# Mutational analysis of a nanobody designed against an acetolactate synthase regulatory subunit

The target is the acetolactate synthase 3 regulatory subunit domain protein from Sphingomonadales.

Target sequence: MNDKIRIDFAMAEGAVLRVLGLIERRGYRLCAIGMTEHEDGETASMELEIAARDAGRDLAVLDRQIRRLVGIRAVARFPMPMASAA

Starting nanobody, numbered sequentially along its chain: QVQLAESGGGLVQAGGSLRLSCAASGRVYRILGQGWFRQAPGKERDFVAGIFTIFGAGYYADSVKGRFTITRDNYKNTLYLQMDSLKPEDTAVYYCKGLYSSGTSGSAYNVWGQGTLVTVSS

Every structure and outcome described here is computed, and none rests on a binding measurement.

## Round 1: N110L

N110L, applied to the starting nanobody, yields a looser predicted binder. It replaces a polar CDR3 amide with a hydrophobic side chain. Neither sequence docks reliably, so contacts cannot explain the difference. The starting design remains the incumbent, the best design so far.

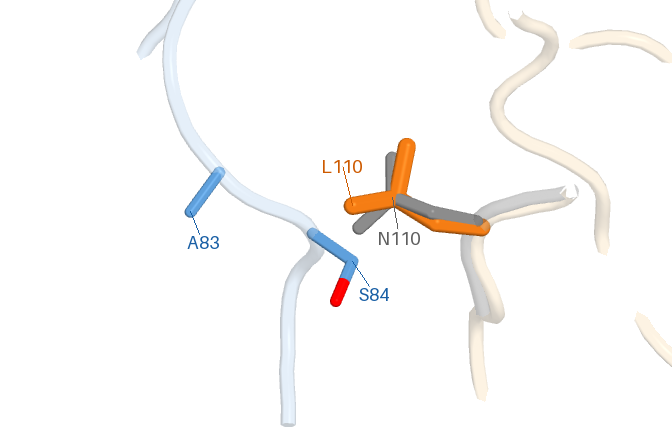
N110L near target Ala83 and Ser84, with the old binder laid onto the new pose; close-ups show old side chains in gray, new ones in orange and target residues in blue. Each close-up shows one of several predicted models, with close polar atoms joined by dashes; a bond that most other predictions lack is treated as absent in the text.

## Round 2: F55L and G103Q

For F55L with G103Q, the predicted effect on binding is favorable. A defined pose emerges, in which CDR2 Leu55 rests against target Ile33, Gly34 and Glu47 and hydrogen-bonds to Glu47 through its backbone. Gln103 in CDR3 makes no lasting contact. Leucine may fit this strand surface better than a rigid ring, although neither mutation is tested alone. Both are carried forward.

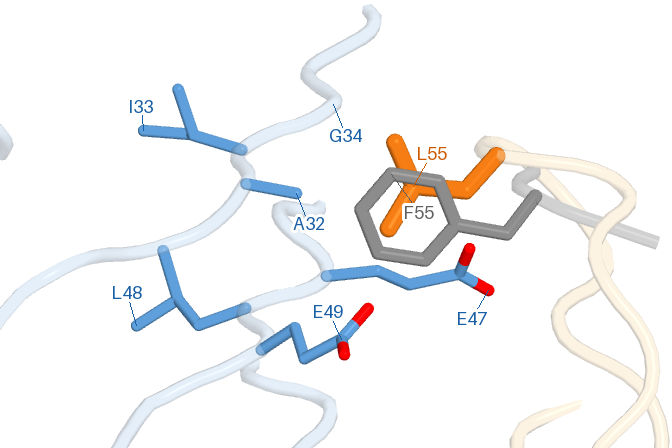
F55L beside target Ile33, Gly34 and Glu47.

## Round 3: T53N and L55V

On T53N with L55V, the computed binding verdict is strongly unfavorable. In the incumbent, CDR2 Thr53 hydrogen-bonds to target Arg6 and Glu47, while Leu55 covers Ile33 and Gly34. The variant has no dependable pose. Asparagine may misplace the polar group, and the shorter valine may lose packing.

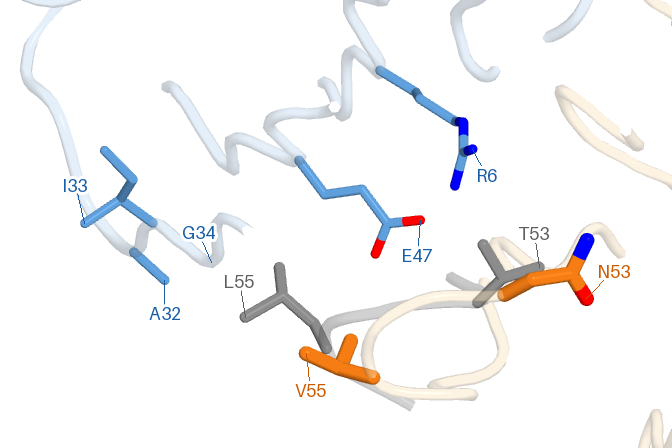
T53N and L55V with target Arg6, Ile33, Gly34 and Glu47.

## Round 4: L32N, T53F, Y59D and A108I

Together, L32N, T53F, Y59D and A108I yield a looser predicted binder, whose placement is uncertain. The incumbent's CDR1 Leu32 lies against target Arg6, Asp8 and Ala74, and its CDR2 Tyr59 against Lys4 and Phe78. The variant makes both side chains smaller and more polar, and removes the Thr53 hydroxyl. Any of these could be responsible, whereas the binder's Ala108 has no stable contact to lose.

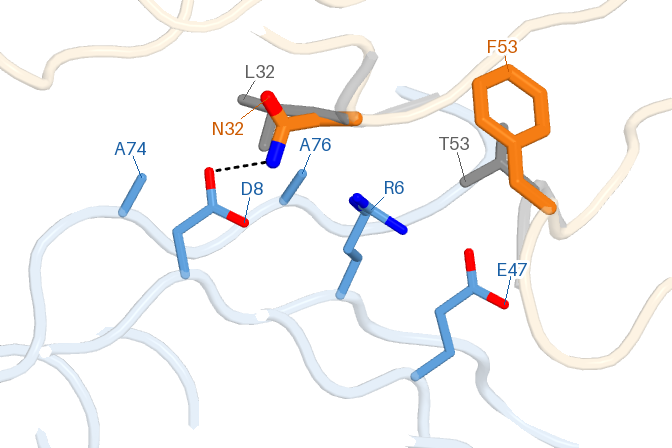
L32N and T53F near target Arg6, Asp8, Glu47 and Ala74.

## Round 5: L32Y, Q34M, F52G and I54H

The predicted effect of L32Y, Q34M, F52G and I54H is markedly unfavorable, and no clear pose survives. In the incumbent's CDR2, Phe52 contacts target Lys4, Glu47 and Phe78, while Ile54 spans Gly34 to Thr36 and Ser45 to Glu47. Stripping one hydrophobic anchor and making the other polar plausibly matters most. However, the binder's Leu32 is also enlarged, and its Gln34, which only grazes target Met80, is replaced.

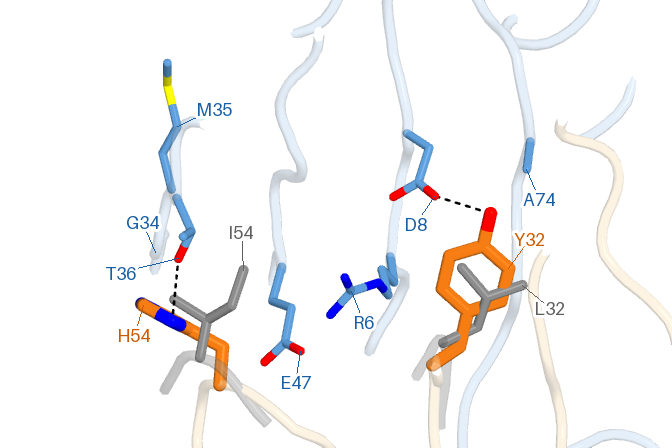
I54H and L32Y with target Arg6, Asp8, Gly34, Met35, Thr36 and Glu47.

## Round 6: G33I and L55N

For G33I with L55N, the modelled verdict is unfavorable, with docking left unresolved. The incumbent's CDR1 Gly33 only skims target Phe78 and Met80, and a branched side chain there might strain the loop. Asn55, meanwhile, offers a polar amide where leucine meets the nonpolar target Ile33. The two effects cannot be separated.

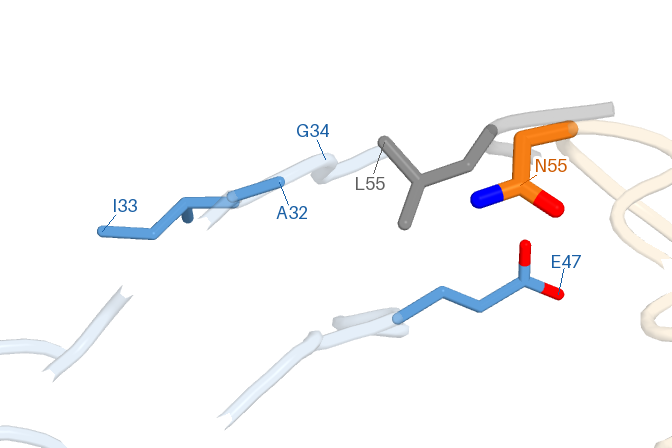
L55N beside target Ala32, Ile33, Gly34 and Glu47.

## Round 7: L32F and F52G

L32F with F52G is expected to yield a looser binder, although a pose persists. Phe32 keeps contact with target Arg6 and Asp8 and adds a backbone hydrogen bond to Arg6, but loses Ala74. Gly52 loses target Lys4 and scarcely reaches Glu47 and Phe78. Nearby, the binder's Ile54 gains Arg6, but Thr53 gives up a hydrogen bond to Glu47 and Leu55 leaves Gly34. The Phe52 ring may therefore help to position its neighbors.

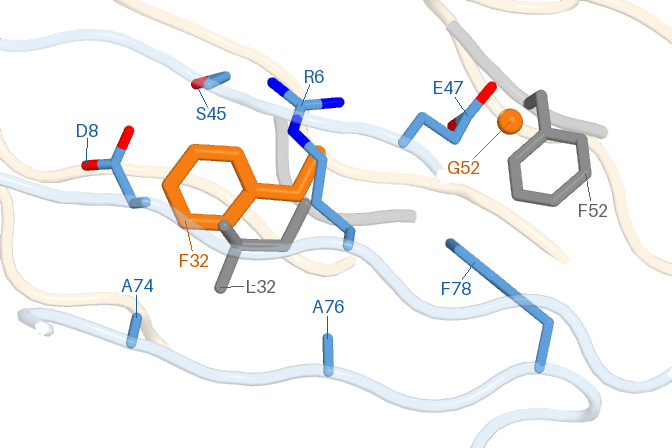
L32F and F52G with target Arg6, Asp8, Glu47, Ala74 and Phe78.

## Round 8: Y29H, L32N, I54V and S101F

The computed effect of Y29H, L32N, I54V and S101F is strongly unfavorable, leaving no trustworthy pose. The incumbent's Tyr29 in CDR1 and Ser101 in CDR3 merely brush target Asp40 and Asp8, respectively. Its Leu32 and Ile54 are more closely engaged, so making the former polar and shortening the latter are likelier causes, though neither is isolated.

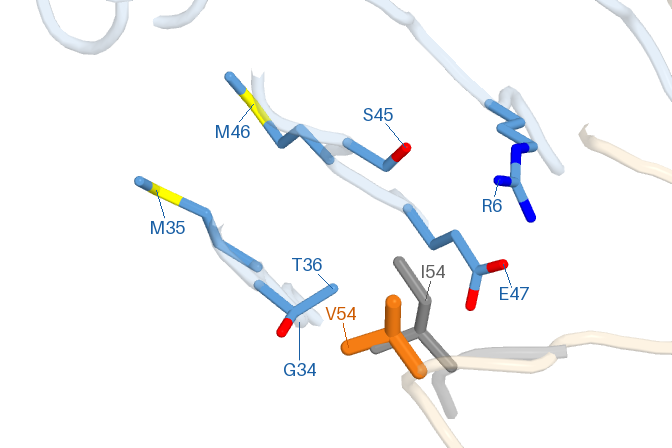
I54V against target Gly34, Met35, Thr36, Ser45, Met46 and Glu47.

## Round 9: A108D

On A108D, the predicted verdict is favorable. CDR3 Ala108 has no persistent contact, and Asp108 only just reaches target Ala74. A carboxylate might suit the arginine-rich target, but this slight contact does not explain the gain. The variant becomes the incumbent.

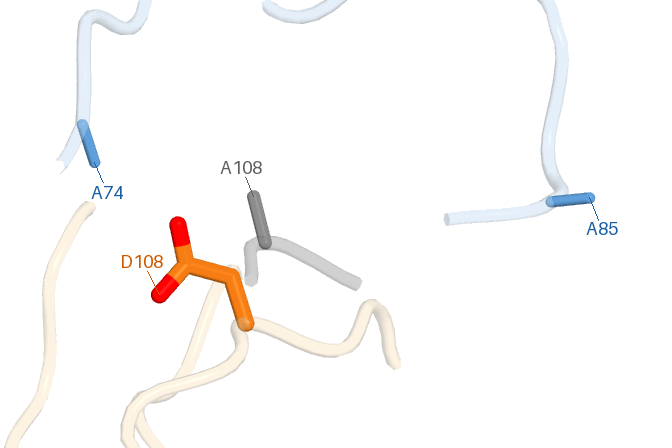
A108D near target Ala74 and Ala85.

## Round 10: F52I and L55I

F52I with L55I yields a much looser predicted binder that cannot be placed reliably. The incumbent's Phe52 lies against target Lys4 and Glu47, and its Leu55 against Ile33, Gly34 and Glu47. Both positions stay hydrophobic but become β-branched, which suggests that shape matters beyond hydrophobicity at one or both.

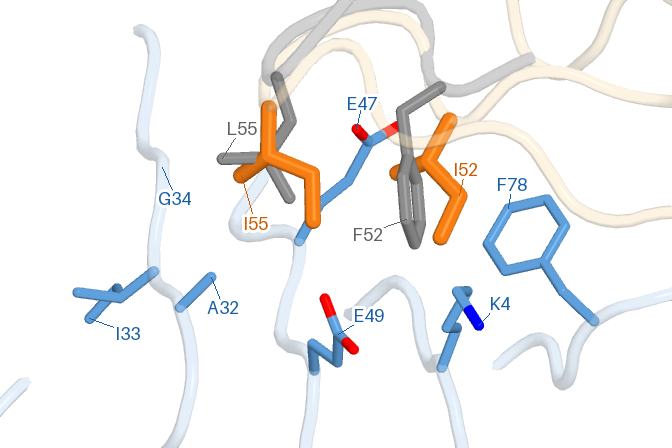
F52I and L55I with target Lys4, Ile33, Gly34 and Glu47.

## Round 11: I31V, L32F, F52Y and Y59G

For I31V, L32F, F52Y and Y59G, the modelled effect is heavily unfavorable, and the pose becomes indeterminate. Glycine removes the Tyr59 ring from target Lys4, Phe78 and Pro79, while Tyr52 adds a hydroxyl that may not fit near Lys4 and Glu47. The binder's Ile31 and Leu32 both border target Arg6, the former only lightly. No single cause can be assigned.

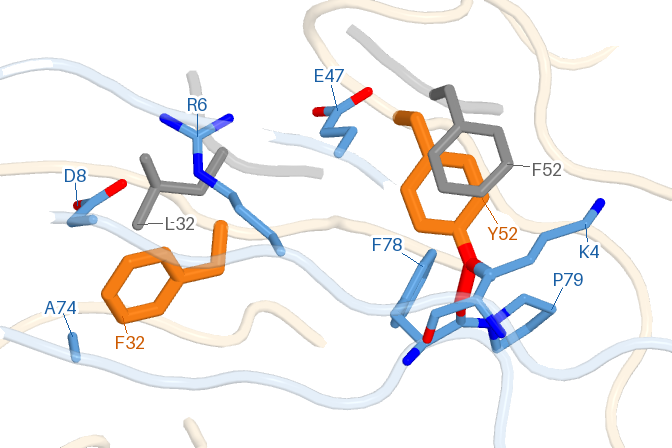
F52Y and L32F among target Lys4, Arg6, Asp8, Glu47 and Phe78.

## Round 12: G33N and S101F

On G33N with S101F, the computed verdict is strongly favorable. Where glycine makes only glancing contact, Asn33 rests against target Ala76, Phe78 and Met80 and hydrogen-bonds to the Arg77 backbone. Phe101 covers target Arg73 and Ala74, where serine holds nothing steadily. The binder's framework Phe47 also gains Phe78 and Met80, and its Phe52 gains Ile5.

Wider coverage of this target strand probably underlies the improvement, although the credit cannot be divided. S101F also appears in round 8, where its companions may mask any benefit. Both mutations enter the incumbent.

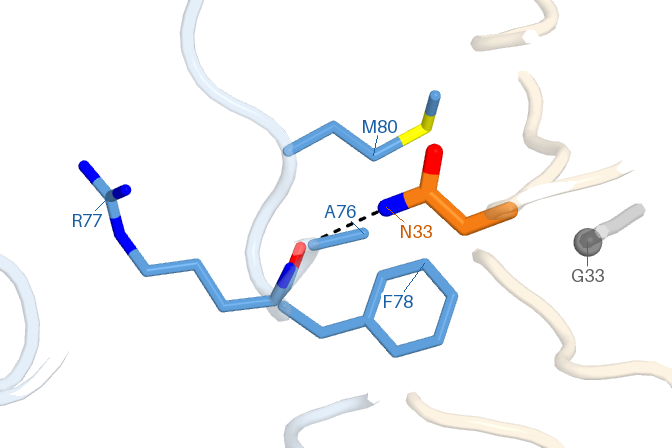
G33N with target Ala76, Arg77, Phe78 and Met80.

## Round 13: F52I

F52I alone yields a far looser predicted binder with no settled pose. The incumbent's Phe52 bridges target Lys4, Ile5, Arg6, Glu47, Ala76 and Phe78, and a flat ring plausibly spans these strands better than isoleucine can. Since the glycine variant of round 7 keeps a pose, albeit in another background, awkward branching may add to the cost of losing the ring.

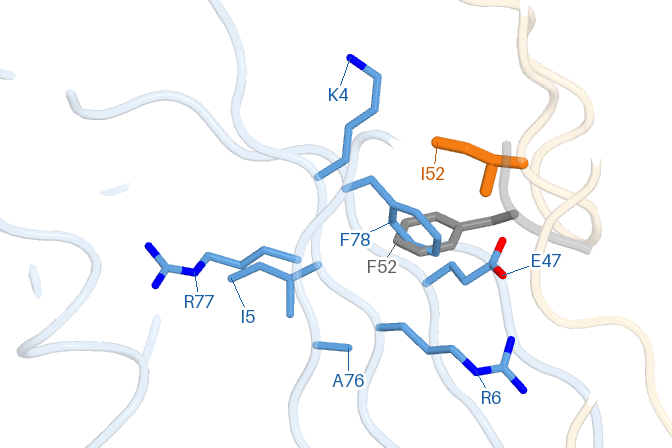
F52I among target Lys4, Ile5, Arg6, Glu47, Ala76 and Phe78.

## Round 14: Y29I, N33A, G98R and D108S

The predicted effect of Y29I, N33A, G98R and D108S is favorable. Ala33 keeps target Phe78 but loses Ala76, Met80 and the hydrogen bond to Arg77. Ser108 only grazes target Ala86, giving up the salt bridge that Asp108 by now forms with Arg67. Ile29 and CDR3 Arg98 make no lasting contacts, where their predecessors make only faint ones.

These losses do not explain a gain, but changes elsewhere might. The binder's Arg30 trades a hydrogen bond to target Thr43 for a salt bridge with Asp8, and its like-charged neighbor changes from Arg73 to Arg6. The binder's Phe52 also reaches Arg77. All four mutations are carried forward, with none individually credited.

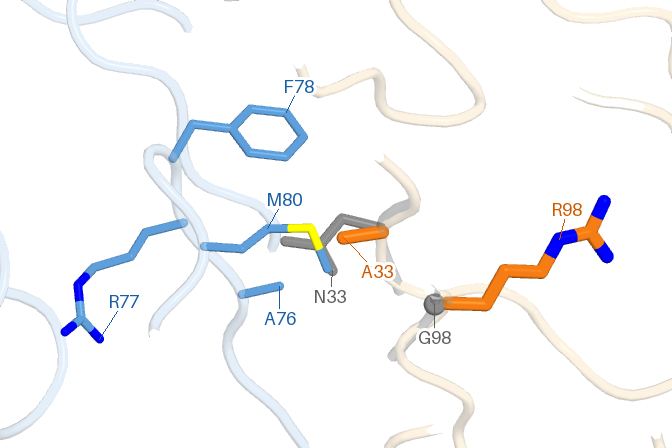
N33A and G98R near target Ala76, Arg77, Phe78 and Met80.

## Round 15: G58W and Y59R

For G58W with Y59R, the modelled verdict is strongly unfavorable, though the complex remains defined. CDR2 Trp58 makes a backbone hydrogen bond to target Lys4, which glycine only skims. Arg59 keeps Met1 and Phe78 but loses the tyrosine's contacts with Lys4 and Pro79. Losing the ring and placing positive charge near Lys4 may outweigh gains elsewhere, including binder Ala57 meeting Lys4 and hydrogen bonds from binder Arg30 and Gln103 to target Thr43 and Asp40.

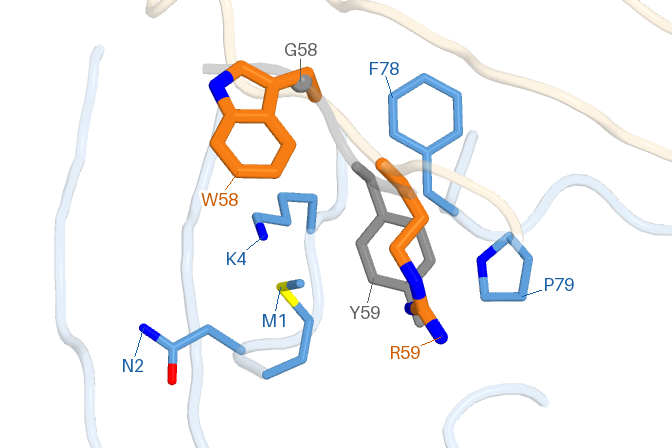
G58W and Y59R with target Met1, Lys4, Phe78 and Pro79.

## Round 16: F52H and L55V

F52H with L55V is expected to yield a much looser binder, and its docking is uncertain. Histidine is aromatic, but smaller and more polar than the Phe52 seated between target Lys4, Glu47 and Phe78. Valine again shortens the side chain facing target Ala32 to Gly34. Either could undermine CDR2.

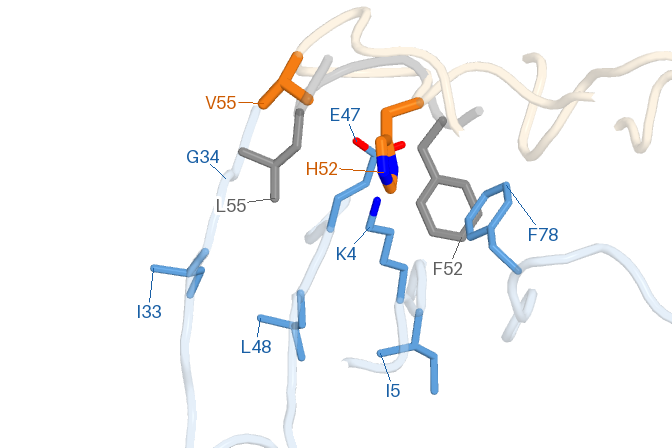
F52H and L55V with target Lys4, Ile33, Gly34, Glu47 and Phe78.

## Round 17: L32F, Q34M, F52R and I54L

The computed effect of L32F, Q34M, F52R and I54L is sharply unfavorable, with no credible pose. Arg52 would bring positive charge beside target Lys4 and Arg6, a plausible penalty. Leu54 also reshapes the contact with target Gly34 to Thr36, and the CDR1 mutations alter residues facing Arg6 and Met80, so the cause remains ambiguous.

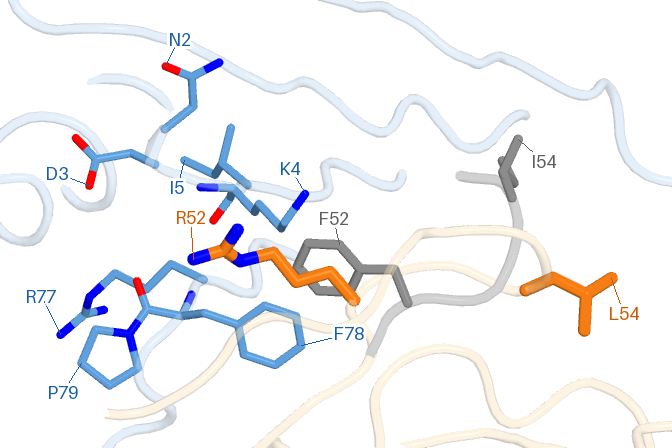
F52R and I54L near target Lys4, Ile5, Arg77 and Phe78, with the variant laid onto the earlier design's pose.

## Round 18: G50V and L99Y

On G50V with L99Y, the predicted verdict is strongly unfavorable, and no firm placement is found. The incumbent's CDR2 Gly50 lightly meets target Phe78, and its CDR3 Leu99 lightly meets Ala76 and Met80. Both mutations add bulk, so these light contacts may conceal a lack of spare room.

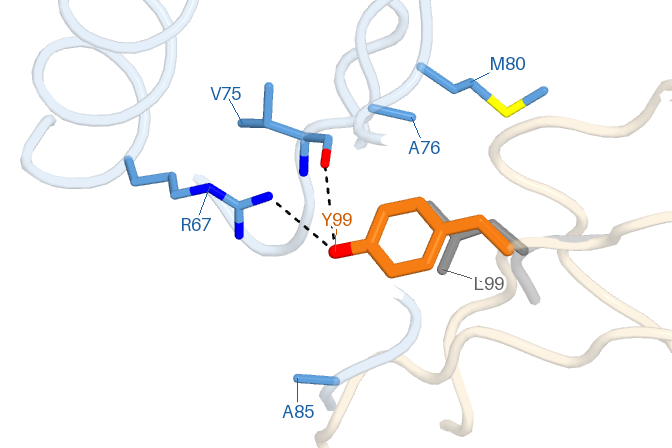
L99Y near target Arg67, Val75, Ala76 and Met80.

## The best design and what the target favors

The round 14 design is the best overall, with a confidently modelled interface and far better predicted binding than the start. It carries Y29I, G33A, F55L, G98R, S101F, G103Q and A108S.

Final sequence: QVQLAESGGGLVQAGGSLRLSCAASGRVIRILAQGWFRQAPGKERDFVAGIFTILGAGYYADSVKGRFTITRDNYKNTLYLQMDSLKPEDTAVYYCKRLYFSQTSGSSYNVWGQGTLVTVSS

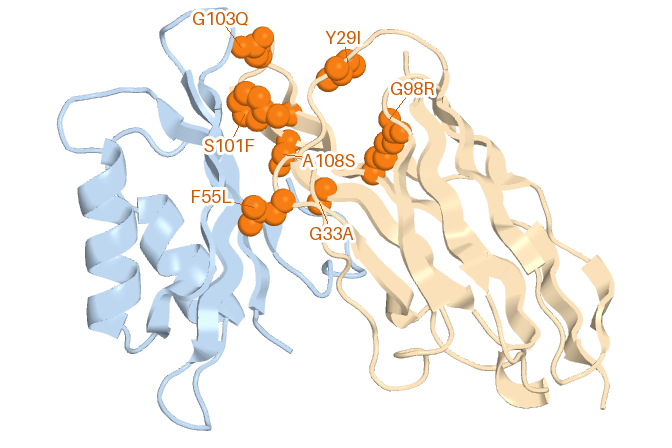
The final complex, with the target in pale blue, the binder in pale orange and side chains that differ from the start as orange spheres.

The predictions favor a CDR2 built on Phe52, Thr53, Ile54 and Leu55. The phenyl ring bridges the target strands bearing Lys4, Glu47 and Phe78, and the small hydroxyl side chain at 53 bonds to Arg6 and Glu47. Aliphatic side chains at 54 and 55 cover target Ala32 to Thr36, while the backbone from 53 to 55 hydrogen-bonds to Glu47. Tyr59 supplies another ring against target Lys4, Phe78 and Pro79.

Around this core, the models favor Arg30 paired with target Asp8, Leu32 against Arg6 and Ala74, a compact alanine or asparagine at 33 facing Phe78, and Phe101 over Arg73 and Ala74. The binder's Phe37, Arg45, Phe47, Lys97 and Trp112 cover the target loop from Phe78 to Met82, though none is tested by mutation.

The predictions disfavor replacing Phe52, the only one of these residues mutated on its own. With less certainty, since the mutations come in groups, they also argue against changing binder positions 32, 53 and 54, placing β-branched or polar side chains at 55, removing the ring at 59, and adding bulk at 50, 58 or 99.